Substitutions in an antibody Fv against a TrmB domain protein

A tryptophan, the only one in the site, lies in a loop beside a stretch of leucine-rich helical surface. The target is a transcription regulator TrmB N-terminal domain-containing protein from Desulfoluna, and the sequence may cover just one domain. All structures and binding effects here come from modelling, and none is an experimental result.

Target: MHMDQKIFTLGLPTETVSCYLLLTGLADQDLPLTRRGVEPLWAGDAAGFHAALGELERRGVIAIPEEADAPLRLLPPEMWRD

Starting Fv: VH: EVQLVESGGGLVQPGGSLRLSCAASGFTLSILLMSWVRQAPGKGLEWVSVILGKPLINYADSVKGRFTISRHNSKNTLYLQMNSLRAEDTAVYYCARLIGPDLVWGQGTTVTVSS VL: DIVMTQSPSFLSASVGDRVTITCRASQGISIVVAWYQQKPGKAPKLLIYANDKLQSGVPSRFSGSGSGTEFTLTISSLQPEDFATYYCQQLFFHLRSTFGQGTKLEIK

Computed backbone of the complex, before any changes:
Amino acid sequence: MHMDQKIFTLGLPTETVSCYLLLTGLADQDLPLTRRGVEPLWAGDAAGFHAALGELERRGVIAIPEEADAPLRLLPPEMWRD
Amino acid sequence: EVQLVESGGGLVQPGGSLRLSCAASGFTLSILLMSWVRQAPGKGLEWVSVILGKPLINYADSVKGRFTISRHNSKNTLYLQMNSLRAEDTAVYYCARLIGPDLVWGQGTTVTVSS
Amino acid sequence: DIVMTQSPSFLSASVGDRVTITCRASQGISIVVAWYQQKPGKAPKLLIYANDKLQSGVPSRFSGSGSGTEFTLTISSLQPEDFATYYCQQLFFHLRSTFGQGTKLEIK
Repeated sequence: MHMDQKIFTLGLPTETVSCYLLLTGLADQDLPLTRRGVEPLWAGDAAGFHAALGELERRGVIAIPEEADAPLRLLPPEMWRD
Repeated sequence: EVQLVESGGGLVQPGGSLRLSCAASGFTLSILLMSWVRQAPGKGLEWVSVILGKPLINYADSVKGRFTISRHNSKNTLYLQMNSLRAEDTAVYYCARLIGPDLVWGQGTTVTVSS
Repeated sequence: DIVMTQSPSFLSASVGDRVTITCRASQGISIVVAWYQQKPGKAPKLLIYANDKLQSGVPSRFSGSGSGTEFTLTISSLQPEDFATYYCQQLFFHLRSTFGQGTKLEIK
């Protein structure tokens, strides 16, 4: 169980919320959350995907690892910034 | 202006099939979580199906195996293919954008399943 | 699925009354809800999103509150146009959503 509904309360753009739901949905299927693996499953362009990830990281929702092929970390809601 | 317009409802016999369409304007539906919701006559709202990104789709148990959600990105249109229809599928069907501060509903299209 | 249970299912009230409708989730710890108003023959209209955020264009007599598994919609002073059916919706959890059964608010 990877999703927390607090995501809906942060005032994030709808596209960024959709990105979070994509990540948590894939995680619930035990799929790896590498940037390389997830980008093709995003139905928009790469710039939009990376902008959404950046916003999620700035709000403390995810941590993006240095290695491109290492999985993203979904952070607990206690770390999310308003 | 953000709009969703449903079409394709009608009268169909039990066991029949019908395909609903939902045209979106004012936004691109392919990158957002999109849903179908229905309301049987005199009854409450029932979530039916969701699509997000390329691989993520889910259905209410009452329709699983009979209904298929899909979209056509260049047409900015969402679909619901309904097969093996039953009397209890009779409802107004809405497409909806149900996340974020900009929740949007269509006006609905009516499906009647009757002998 | 998270079952959303509204109470009361039916409410009779007068213009000027304060009305409170409650919605409870069957499971989960941090549920987030939206509230809708629906009149016969019309699509639902969003009133409150994300528990307590008033939608643009909705009169300030409507308010939402609650957290965890219990949520309320309050109308501080009923107006004639407020007689309708009201629904809570649990927003998405694991790509599923659920609605309460509805509360029909009628004129006394």

Numbering runs sequentially along each chain. Binder residues are marked VH or VL, and unmarked residues belong to the target. Initially, CDR-H1 meets Glu15 and Trp42, CDR-H2 covers Leu21, Leu22 and Leu41, and VL gathers around Gln5 and Phe8. Each trial is compared with the parent sequence, the best design up to that point.

The first trial, VL S30L/F93Y, is predicted to bind more weakly. Leucine at VL 30 only grazes Asp4 and Gln5, as serine did, so its hydrophobic surface finds little use. VL Tyr93 keeps the phenylalanine's contact with Met1 but loses Gln5, and VL Val32 comes off Thr9.

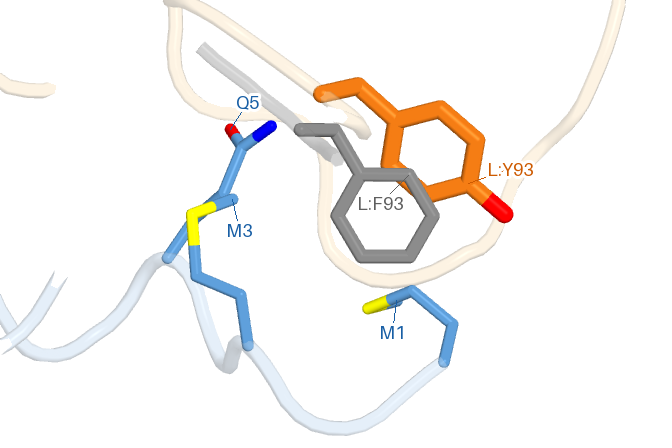
VL F93Y near target Met1, Met3 and Gln5, with the old side chain gray, the new one orange and target residues blue. Throughout, dashed lines are the polar contacts of just the one model drawn; the text counts only contacts that most of the models share.

VH S30D/G53K is expected to reduce affinity sharply. Both original residues lie at the edge of the Leu41–Ala43 loop, and the variant cannot be placed reliably. Lysine may need room that glycine left free, though the new aspartate could also contribute.

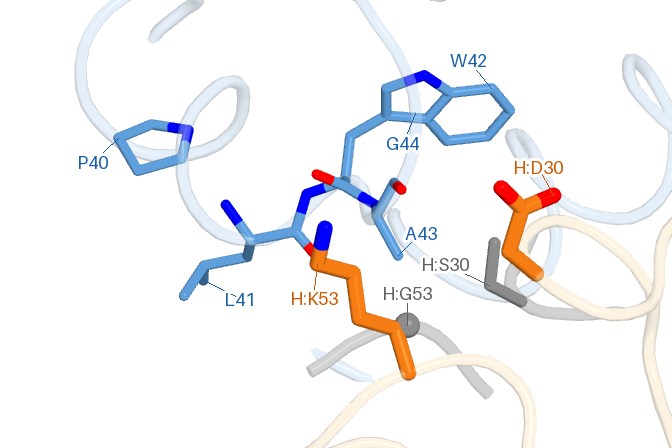
VH S30D/G53K laid onto the earlier design's pose, beside target Pro40 to Gly44.

VH L52W/P55V with VL L91Y also falls far behind in the prediction, without a dependable binding pose. VH Leu52 had fitted against Ser18, Leu21 and Leu22, VH Pro55 against Leu22 and Leu41, and VL Leu91 against Phe8. A bulky indole and the loss of proline's rigidity could both disturb CDR-H2.

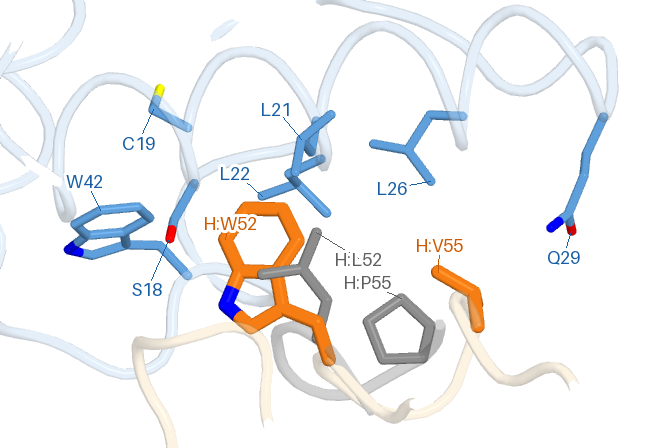
VH L52W/P55V near target Ser18, Leu21, Leu22 and Trp42.

VH I31V with VL Q90D is predicted to bind more tightly and becomes the parent sequence. The shorter valine keeps Glu15 and Trp42 while releasing Ala43, and aspartate preserves the glutamine's hydrogen bond to Gln5. VL His94 loses its bond to Asp28, but VL Phe92 gains Phe8 and Leu21. The two trimmed side chains may let that ring settle onto hydrophobic surface.

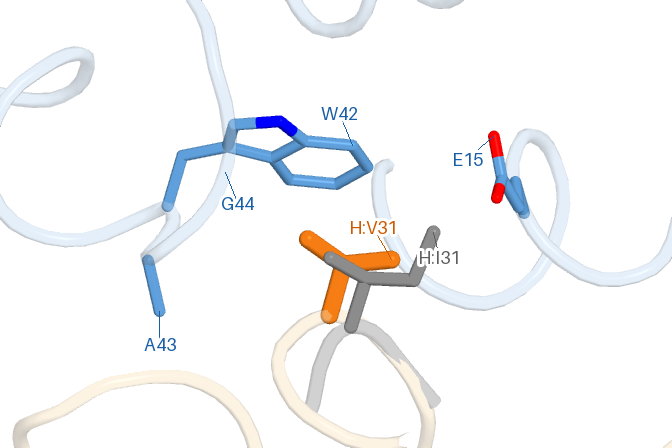
VH I31V beside target Glu15, Trp42 and Ala43.

VH K54F/I99L comes out behind in the prediction. In CDR-H3, leucine extends the isoleucine's Phe8 contact to Val17 and Leu21 and adds a backbone hydrogen bond with Thr14. However, VH Lys54 had bonded to the backbones of Pro40 and Leu41, whereas phenylalanine merely brushes Leu41. Neighboring VH Pro55 loses its contacts too, suggesting that a loosened CDR-H2 outweighs the gains.

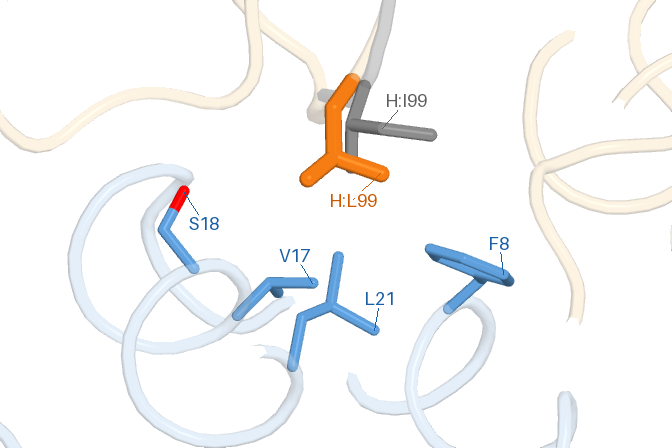
VH I99L among target Phe8, Val17 and Leu21.

Affinity is expected to drop with VH V31I and VL I31N. The restored isoleucine regains Ala43 and makes a backbone hydrogen bond with Ser18, while the asparagine turns a faint Gln5 contact into another backbone bond. Against this, VH Ser30 loses its bond to Ala43, VL Asp90 its bond to Gln5, and VL Phe92 its contact with Leu21. The new interactions seem to displace more useful ones.

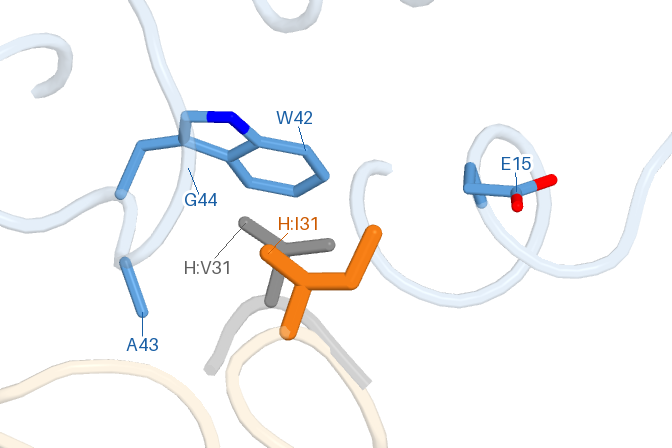
VH V31I near target Glu15, Trp42 and Ala43.

Weaker binding is also predicted for VH S30R/G53L. Arginine keeps the serine's bond to the Ala43 backbone and reaches Gly44, and leucine meets Leu22 and Trp42 where glycine made little contact. Yet VH Lys54 loses both hydrogen bonds to Pro40 and Leu41. Filling the space at VH 53 may push its neighbor off the loop.

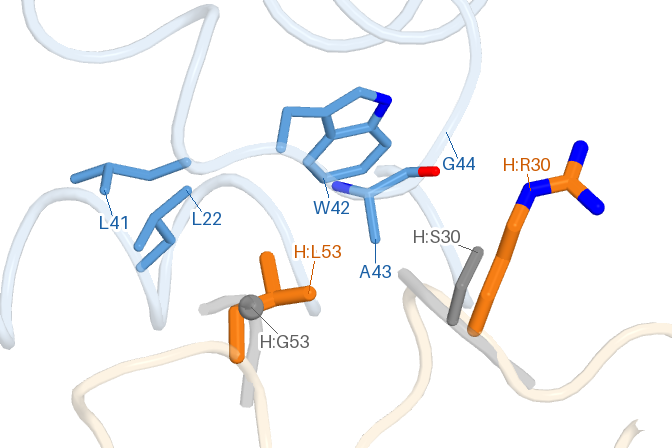
VH S30R/G53L beside target Leu22 and Leu41 to Gly44.

VH V31I/I99L with VL F92D is predicted to bind much more weakly. VH Ile31 again reaches Ala43 as VH Ser30 loses its bond there, and VH Leu99 trades Phe8 for Thr14 and Val17. VL Phe92 had covered Met3, Phe8 and Leu21, but aspartate holds no lasting contact. A carboxylate suits that nonpolar patch poorly and is the likeliest cause, although it is not tested alone.

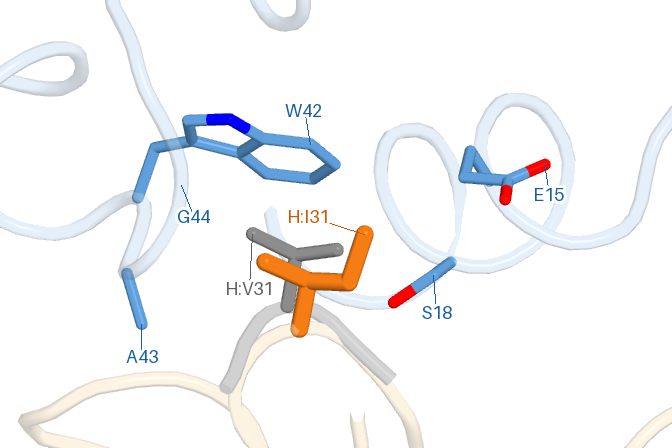
VH V31I near target Glu15, Ser18, Trp42 and Ala43.

VL L91W/F92L leaves predicted affinity about the same, so the parent sequence stays. Leucine at VL 92 withdraws to slight contact with Met1 and Met3, while tryptophan at VL 91 spreads from Phe8 to Met3 and Leu21. One aromatic ring apparently takes over the other's job, amid smaller gains and losses elsewhere.

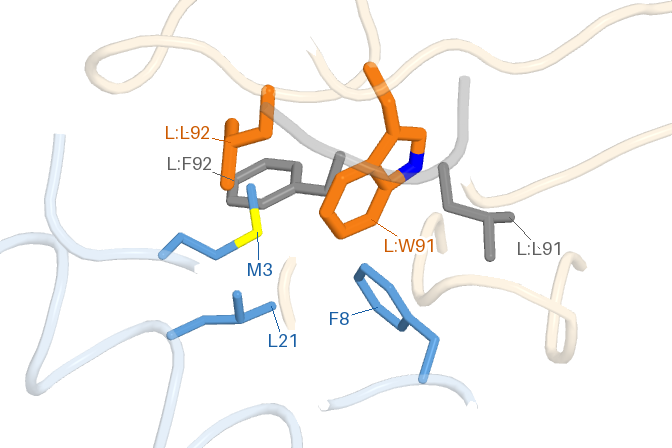
VL L91W/F92L with target Met3, Phe8 and Leu21.

VH L32Y/L33E/D102N lands far behind in the prediction. Tyrosine meets Thr14 and Glu15 just as leucine did, and asparagine drops the aspartate's hydrogen bond to Thr14. Glutamate at VH 33 keeps a marginal contact with Ser18 and loses the one with Leu21. Placing a charge by this hydrophobic surface may be costly, but the contacts do not fully explain so large a fall.

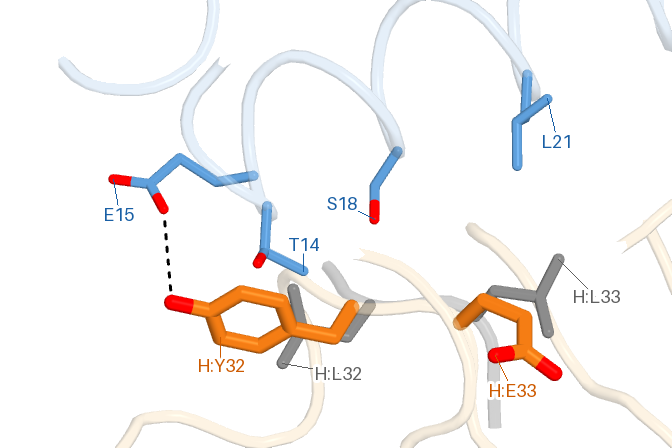
VH L32Y/L33E near target Thr14, Glu15, Ser18 and Leu21.

VH G53R with VL V32S is expected to reduce affinity greatly, and the model finds no convincing placement. Arginine brings a long side chain to the glycine position by Trp42. Serine removes the valine that lay against Gln5, Phe8 and Thr9, so both ends of the interface may suffer.

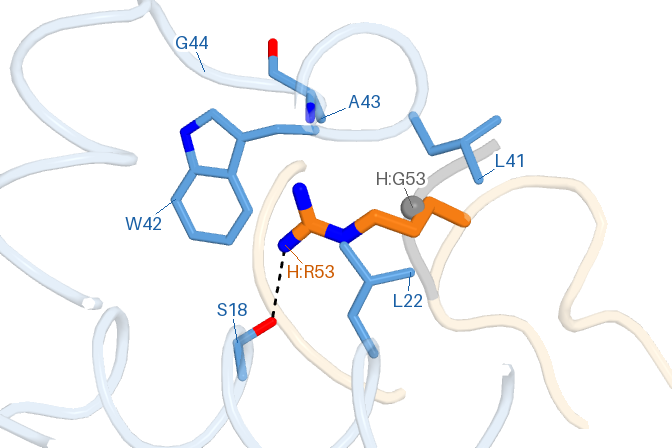
VH G53R near target Leu22, Leu41, Trp42 and Ala43.

VH L32P/L56F with VL L91Y comes out ahead in the prediction and is carried forward. Phenylalanine keeps the leucine's contacts with Leu22 and Gly25 and extends along the helix to Leu26 and Gln29, a plausible source of the gain. Proline retains Thr14 but releases Glu15, and VH Arg97 now meets Thr14. VL Tyr91 maintains the Phe8 contact, which suggests that the earlier failure containing it arose in CDR-H2.

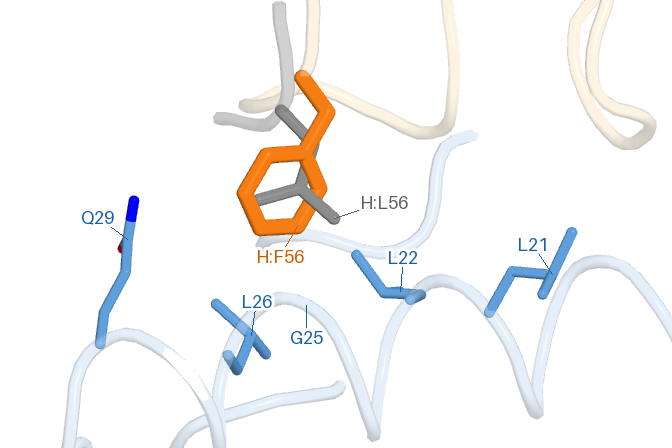
VH L56F along target Leu22, Gly25, Leu26 and Gln29.

VH G100L with VL Y91I is predicted to bind more weakly than this new parent sequence. Leucine reaches Phe8 from a position where glycine only skimmed Thr14, but VH Ile99 loses Phe8. Isoleucine at VL 91 keeps that contact and adds a backbone bond with Gln5. Crowding around Phe8 or the loss of the tyrosine ring could account for the decline.

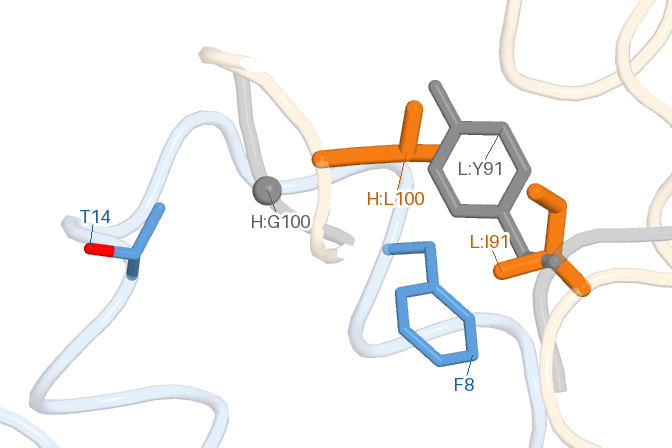
VH G100L and VL Y91I around target Phe8 and Thr14.

VH P101D with VL F93Y is expected to enhance affinity, and both substitutions enter the parent sequence. Proline lay loosely near Leu12 and Thr14, whereas aspartate rests against Leu12 and forms a backbone-to-backbone hydrogen bond with it. Proline lacks an amide hydrogen and restricts the chain, so its removal may matter more than the added charge. VL Tyr93 gives up Met1 and hardly reaches Gln5, making it the less likely contributor.

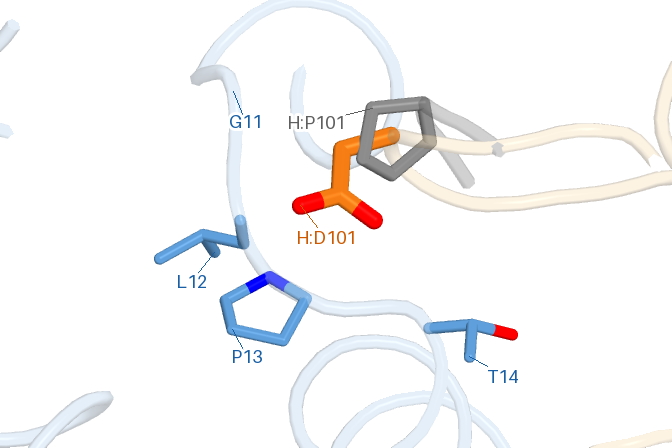
VH P101D beside target Gly11 to Thr14.

VH F56L with VL S30N/V32N is predicted to bind far more weakly. Leucine loses the ring's reach to Gln29, and asparagine at VL 30 loses the serine's slight touch on Gln5. VL Asn32 stays against Gln5 but gives up the valine's backbone bond and its Phe8 contact. Three VH contacts with Thr14 and Ser18 also disappear, suggesting a wider disturbance.

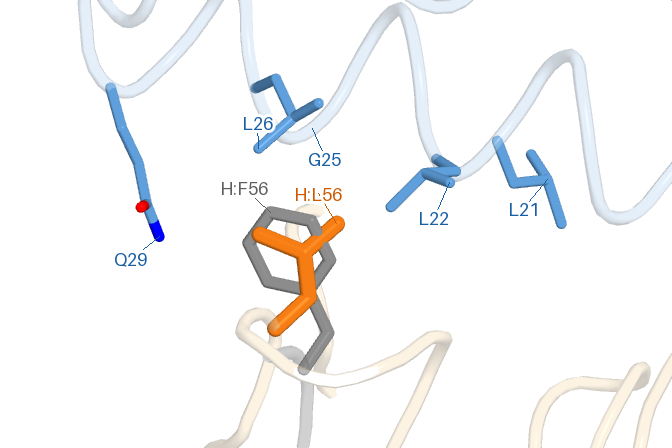
VH F56L near target Leu22, Gly25, Leu26 and Gln29.

The best design overall carries VH I31V/L32P/L56F/P101D and VL Q90D/L91Y/F93Y. It is predicted to bind much more tightly than the starting Fv, with a confidently modelled interface.

Final Fv: VH: EVQLVESGGGLVQPGGSLRLSCAASGFTLSVPLMSWVRQAPGKGLEWVSVILGKPFINYADSVKGRFTISRHNSKNTLYLQMNSLRAEDTAVYYCARLIGDDLVWGQGTTVTVSS VL: DIVMTQSPSFLSASVGDRVTITCRASQGISIVVAWYQQKPGKAPKLLIYANDKLQSGVPSRFSGSGSGTEFTLTISSLQPEDFATYYCQDYFYHLRSTFGQGTKLEIK

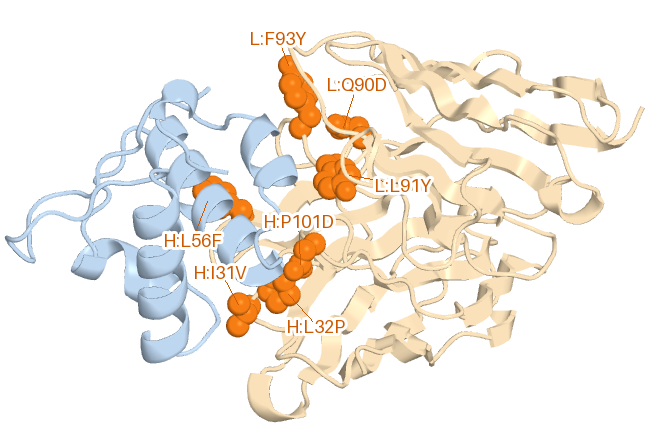
The final complex, with the target pale blue, the binder pale orange and side chains that differ from the start as orange spheres.

Since every trial combines substitutions, individual preferences remain inferences. The predictions favor hydrophobic cover around Phe8, supplied by VH Ile99, VL Val32 and an aromatic ring at VL 91 or 92 that also reaches Met3 and Leu21. Along the Ser18–Gln29 helical face, they favor VH Leu52, Pro55 and Phe56. The target's loops offer backbone hydrogen bonds: Pro40 and Leu41 to VH Lys54, Ala43 to VH Ser30, and Leu12 to VH Asp101. A compact valine at VH 31 suits the surface by Trp42.

The predictions argue against replacing VH Gly53 with a large side chain, adding bulk at VH 52, making VL 32 polar, or putting acidic residues at VH 33 or VL 92. They favor new contacts that leave the existing backbone bonds and the cover over Phe8 intact.